# Shaping a minibinder for a KOW domain-containing protein

Our starting design is an 89-residue minibinder that sets its strands and loops against a mostly β-strand surface of its target, a KOW domain-containing protein. Every structure and outcome here is computed, and none of these binders has been made or measured.

Target: MEHLMQMRTRFELSQIVVWKGKRGIYKGRVVGLHDDFVFIREIIITSMGIRLPGIIFRVEFEDVIARV

Starting design: MKLVEKNLSEEEKRELRRKARIVERKLKKLAKENGLEVTVNAQPFYGTISIFAYDKDAEGSVKEIRFKNTDDLDYIVKEGKKLIKIAAQ

In silico complex, binder last:
């Protein structure tokens, strides 16, 4: 509980983060917070360079590897 | 996601947070009955409430719906129940 609360307080809404998923490294925007994990909406960059919103992932704190 | 701040008073922010807690409490039983978890976040800087419905054991496919601070509590709960049923399919 206490270490998870410390991890939770390091994330803020609208923050851009990078995380490790099953199929690779993803970038997204924090859209929700929880005591044990974070909700992130993936940012998908098209071949034309346009940023599109993807689906929302529930991401464990330890899987977040960077803040952009 | 573009940052669109709302100028809510401190009282409006407290009421938003209270509303979010009530919504979450009202949705937990239905979510659990459908094998799901529900999380309801108040977002005072944006004047919104977000409902997330998800399978605790699945990594992706979190369903989300968002409401304004001015939306009626009963309406938010009704839409939240619909979201849970969609997420359970």
């Amino acid at each position: 509980m206490e270490h998870l609360m410390q991890m939770r307080t390091r994330f803020e809404l609208s923050q851009i983060v990078v995380w490790k998923g099953k199929r690779g490294i993803y970038k997204g925007r924090v859209v929700g917070l929880h005591d044990d994990f974070v909700f992130i909406r993936e940012i998908i960059i098209t071949s034309m360079g346009i940023r599109l919103p993807g689906i929302i992932f529930r991401v464990e704190f330890e899987d977040v590897i960077a803040r952009v | 996601m573009k940052l669109v701040e709302k100028n809510l008073s401190e009282e409006e922010k407290r009421e938003l947070r209270r509303k979010a807690r009530i919504v979450e409490r009202k949705l937990k039983k239905l979510a659990k009955e459908n094998g799901l978890e529900v999380t309801v976040n108040a977002q005072p800087f944006y004047g919104t409430i977000s409902i997330f419905a998800y399978d605790k054991d699945a990594e992706g496919s979190v369903k989300e719906i968002r409401f304004k601070n001015t939306d009626d509590l009963d309406y938010i709960v009704k839409e939240g129940k619909k979201l849970i049923k969609i997420a359970a399919q």

Target residues are always introduced as such; the rest belong to the binder. On the second strand, F52 covers target V31, G32 and F39, while Y54 lies against target F37, F39 and R58. In the following loop, E59 and V62 form backbone hydrogen bonds with target R58 and I56, respectively. Each round alters the template, the best design so far.

## Round 1: T39N+Q43E+E59S+K78E

What happens when we reshuffle four polar side chains?

Result: Predicted binding is weaker. T39 had touched target H34 and F39, and Q43 had hydrogen-bonded to the backbone of target V31. The variant cannot be placed reliably, so the cause stays open.

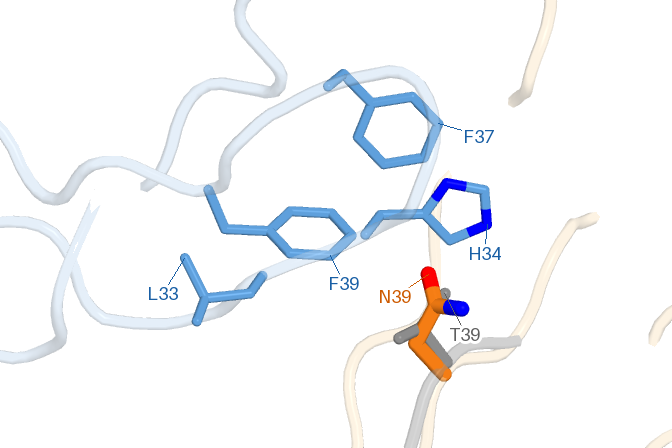
T39N on the earlier pose, with the old side chain gray, the new one orange, and target H34, F37 and F39 blue. Throughout, dashed lines are the polar contacts of just the one model drawn; a bond that most other predictions lack is treated as absent in the text.

## Round 2: M1A+Y54F+E59L

Does it help to shorten the first residue and remove a hydroxyl and a charge?

Result: The variant is predicted to bind more weakly. All three positions had touched the target, M1 at target V31 and E59 at target K22 and R58. The new arrangement is too uncertain to show which change matters.

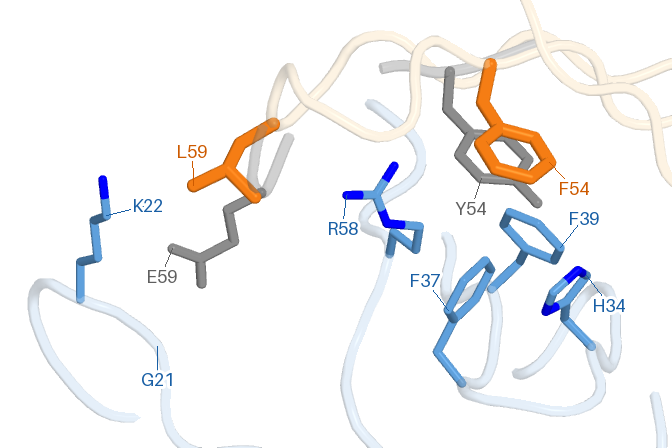
Y54F+E59L near target K22, F37, F39 and R58.

## Round 3: Y54D+D55T+E64D

How do two strand aspartates and a loop threonine fare?

Result: They bring a predicted loss, with no dependable pose. Aspartate probably replaces Y54 poorly beside the target's aromatic rings, though shortening E64, which had reached target I56, may also contribute.

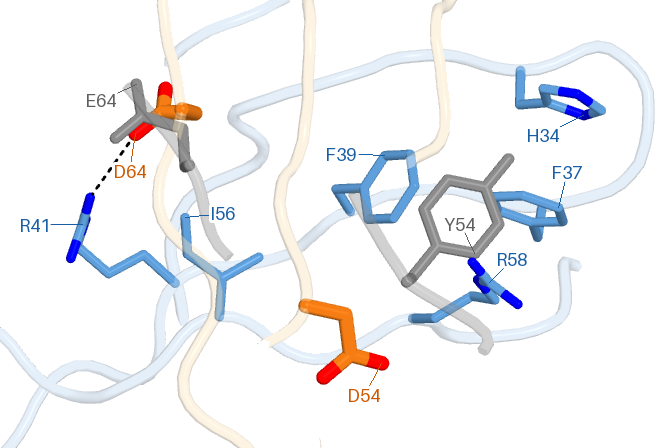
Y54D+E64D near target F37, F39, R41 and I56.

## Round 4: S61P

What does a proline do in this loop?

Result: Predicted binding is stronger, and S61P enters the template. Serine only grazed target I55 and I56, whereas proline rests against target I55. Its ring plausibly supplies nonpolar surface while steadying the loop.

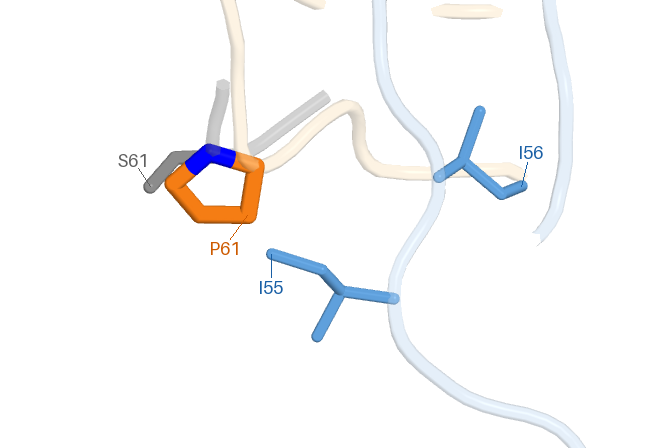
S61P beside target I55 and I56.

## Round 5: T39V+Q43G+V62P+T70V

And another proline next door, with two valines and a glycine?

Result: The predicted loss is large, and the pose is unresolved. V62 had made a backbone hydrogen bond with target I56. Proline lacks an amide hydrogen and could disrupt that pairing, but it is not tried alone.

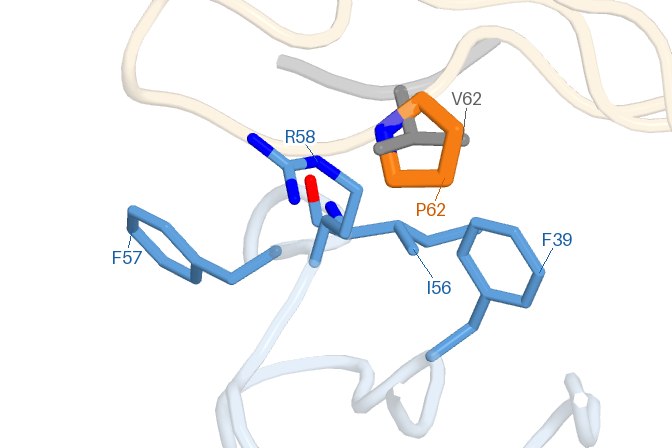
V62P on the earlier pose, near target F39, I56, F57 and R58.

## Round 6: N41L+A58E+E59G

Suppose the first strand gains a leucine and the loop's glutamate moves back one place?

Result: This design is predicted to bind more tightly and becomes the template. N41 had hydrogen-bonded to the backbone of target L33; L41 instead nestles among target G32, L33, H34 and F39. G59 preserves the backbone bond to target R58, while position 58 loses its own. Added nonpolar burial may outweigh the lost bonds, though the substitutions share the credit.

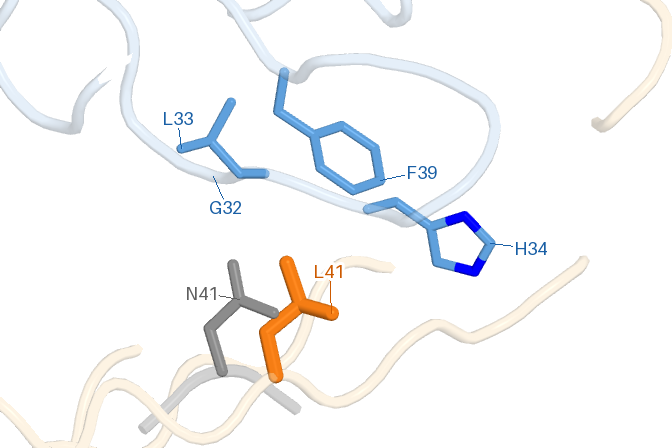
N41L among target G32, L33, H34 and F39.

## Round 7: L3Q+Y54E+G60M+P61A

What follows from a glutamate on the second strand and three loop changes?

Result: By the model, binding is far less likely, and no clear placement emerges. L3 had met target L13, Y54 target F39 and R58, and P61 target I55. Disturbing so much packing at once is a plausible cause.

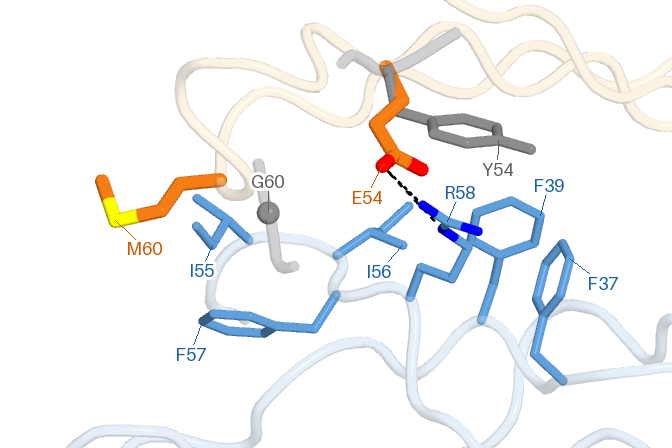
Y54E+G60M near target F37, F39, I56 and R58.

## Round 8: L41I+Q43E+T48I+D55P

Where do two isoleucines, an acid and a proline take us?

Result: Predicted binding is much weaker. The binder shifts, and E43 forms a salt bridge with target R41. However, I41 touches target V31 and F39, giving up leucine's contacts with target G32, L33 and H34, and packing against target L13 disappears. These losses may outweigh the bridge.

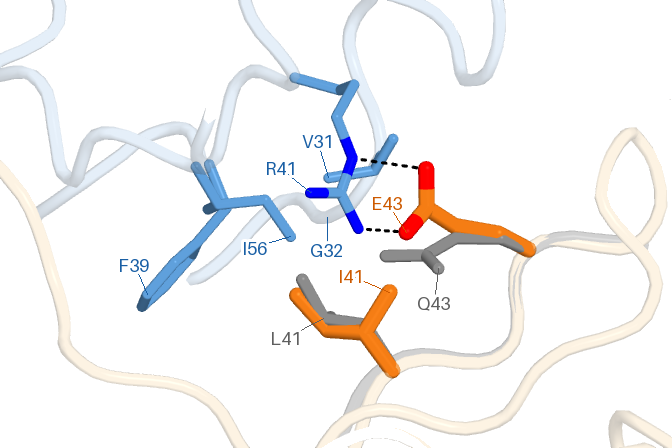
L41I+Q43E near target V31, F39 and R41, with the old binder laid onto the new pose.

## Round 9: T39N+Q43E+F45L+F52V

What if T39N+Q43E accompanies smaller replacements for two phenylalanines?

Result: We get a predicted gain, and all four are carried forward. In a shifted pose, E43 leaves target L13 for target V31 and a salt bridge with target R41. L45 finds target R29, N39 and V52 touch target F39, and L41 now reaches target I56. Q43E also appeared in two losing combinations, so any benefit seems to depend on its company.

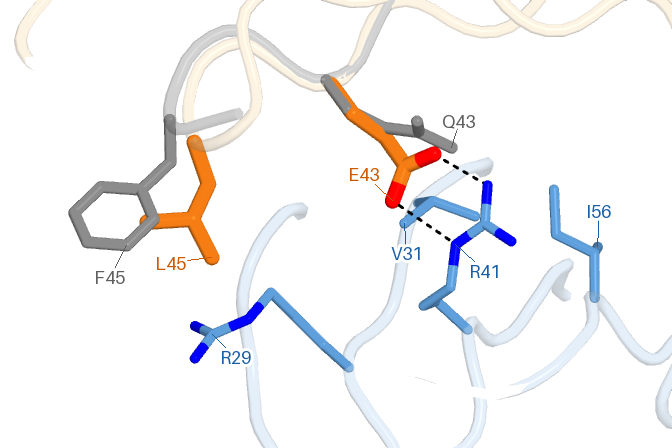
Q43E+F45L near target R29, V31 and R41, with the old binder laid onto the new pose.

## Round 10: L45M

Does methionine differ from leucine in this loop?

Result: Predicted binding is essentially unchanged, so L45 stays. Both lean on target R29, suggesting that either aliphatic chain suits the arginine's hydrocarbon stem.

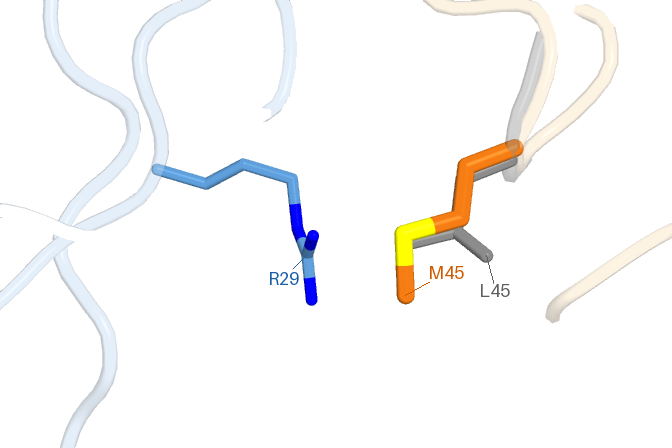
L45M beside target R29.

## Round 11: L41F+V52Q+P61S

How about one larger hydrophobe and two polar replacements?

Result: The variant is predicted to bind far more weakly, and its placement is uncertain. L41 and V52 had shared target F39, while P61 had met target F57. Crowding, a buried amide or a looser loop could each be responsible.

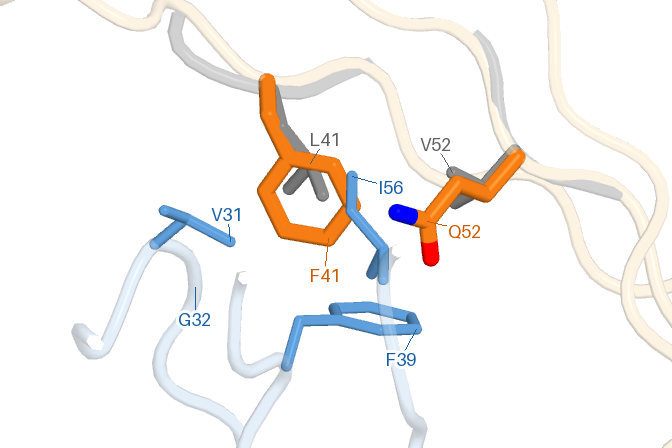
L41F+V52Q on the earlier pose, near target V31, F39 and I56.

## Round 12: A42G+Y54F+R66Q

What comes of removing a methyl, a hydroxyl and a positive charge?

Result: Predicted binding weakens. F54 keeps tyrosine's partners, and Q66 removes a like charge near target R41, so the local contacts do not explain it. Elsewhere, L41 parts from target I56, and S50 loses its hydrogen bond to target R41.

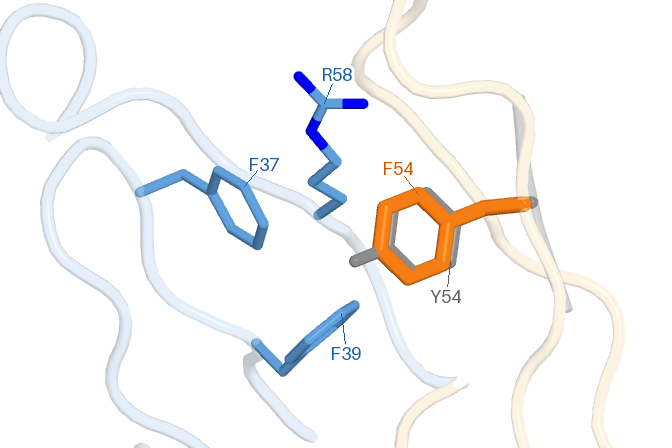
Y54F beside target F37, F39 and R58.

## Round 13: Y54I

Can a branched hydrophobe stand in for a ring?

Result: The model makes binding less likely. I54 retains target F39 but misses target F37 and R58, and the S50 bond also goes. A broad ring appears better able to span this patch.

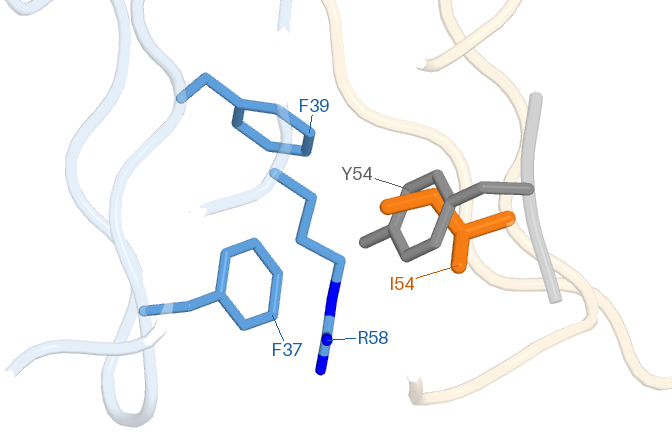
Y54I beside target F37, F39 and R58.

## Round 14: N39T+V52F+P61A

What if two starting residues return, along with a loop alanine?

Result: A large predicted loss follows. T39 regains target H34 and A61 still touches target F57, but F52 meets target I56 instead of target F39. Both L41 and E64 lose target I56, perhaps displaced by the ring, although the missing proline may matter too.

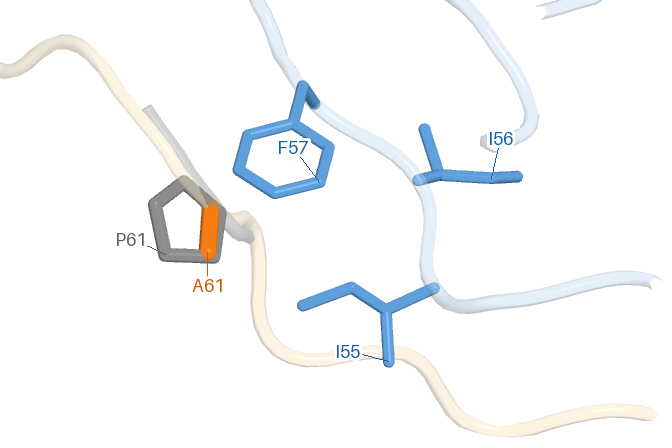
P61A near target I55, I56 and F57.

## Round 15: E64N

How does a shorter, neutral residue serve on the third strand?

Result: It is predicted to bind more weakly. E64 had formed a salt bridge with target R41 and lain against target I56; N64 merely brushes the latter. Both charge and reach probably count.

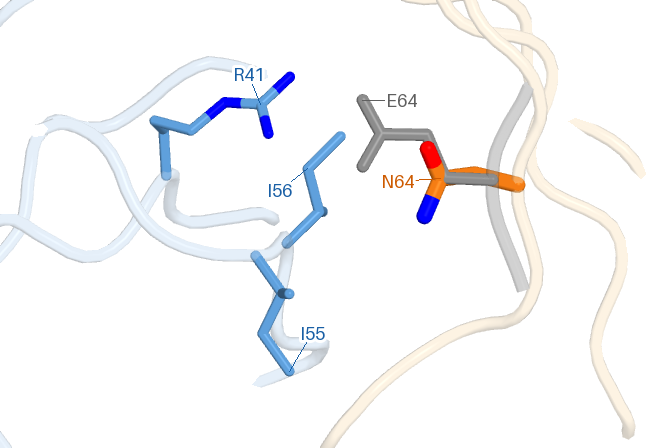
E64N near target R41, I55 and I56.

## Round 16: G60K

What happens when a loop glycine becomes lysine?

Result: Predicted binding falls sharply. G60 had paired with the backbone of target R58; K60 lies against target I55, and that bond passes to G59. V52, Y54 and P61 lose target F39, F37 and F57, respectively. Glycine may permit a loop shape that keeps these neighbors seated.

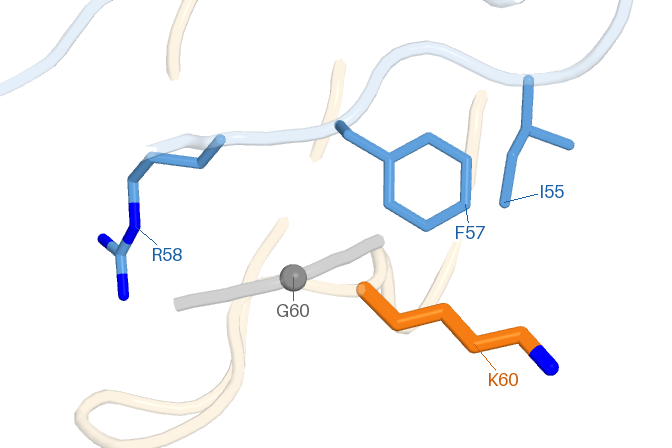
G60K near target I55, F57 and R58.

## Round 17: E43W+Y46F+V62L

Does a more hydrophobic surface suit this target?

Result: Binding is much less likely, by the model, and no trustworthy pose emerges. Tryptophan cannot reproduce the E43 salt bridge with target R41. Changing Y46 beside target P53, or V62 beside target I56, may add to the cost.

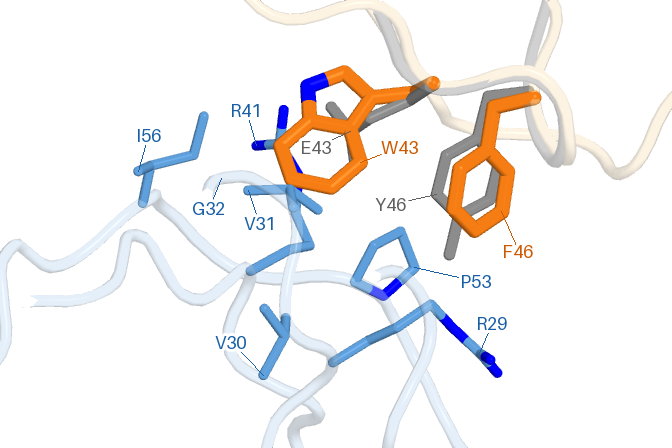
E43W+Y46F on the earlier pose, near target V31, R41 and P53.

## What this target wants

The best design comes from round 9 and also carries the substitutions of rounds 4 and 6. Its predicted binding is far stronger than the starting design's, and its interface is modelled with confidence.

Final design: MKLVEKNLSEEEKRELRRKARIVERKLKKLAKENGLEVNVLAEPLYGTISIVAYDKDEGGPVKEIRFKNTDDLDYIVKEGKKLIKIAAQ

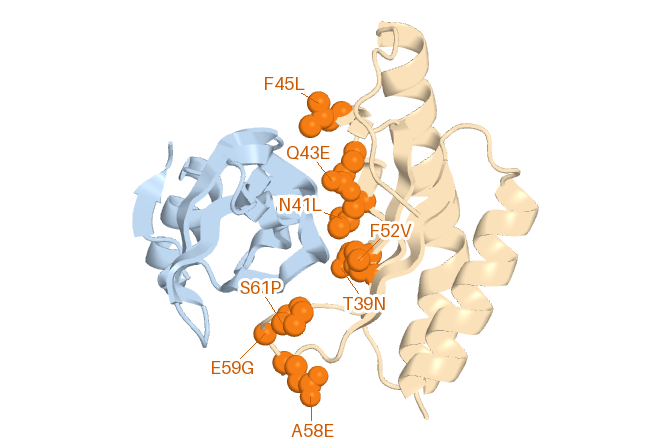
The final complex, with the target pale blue, the binder pale orange, and side chains that differ from the start as orange spheres.

The predictions favor moderately sized aliphatic residues, L41 and V52, around target F39, and tyrosine at 54 across target F37, F39 and R58. They favor glutamates at 43 and 64 to pair with target R41, supported by a hydrogen bond from S50, and accept leucine or methionine at 45. The evidence for positions 41, 43 and 52 comes only from combined substitutions.

In the loop, they favor glycine at 60, proline at 61 and a backbone at 62 that can hydrogen-bond with target I56. They disfavor lysine at 60, a short neutral residue at 64, and loss of the ring at 54. Combinations placing aromatic bulk at 41, 43 or 52 in the final template also fare poorly.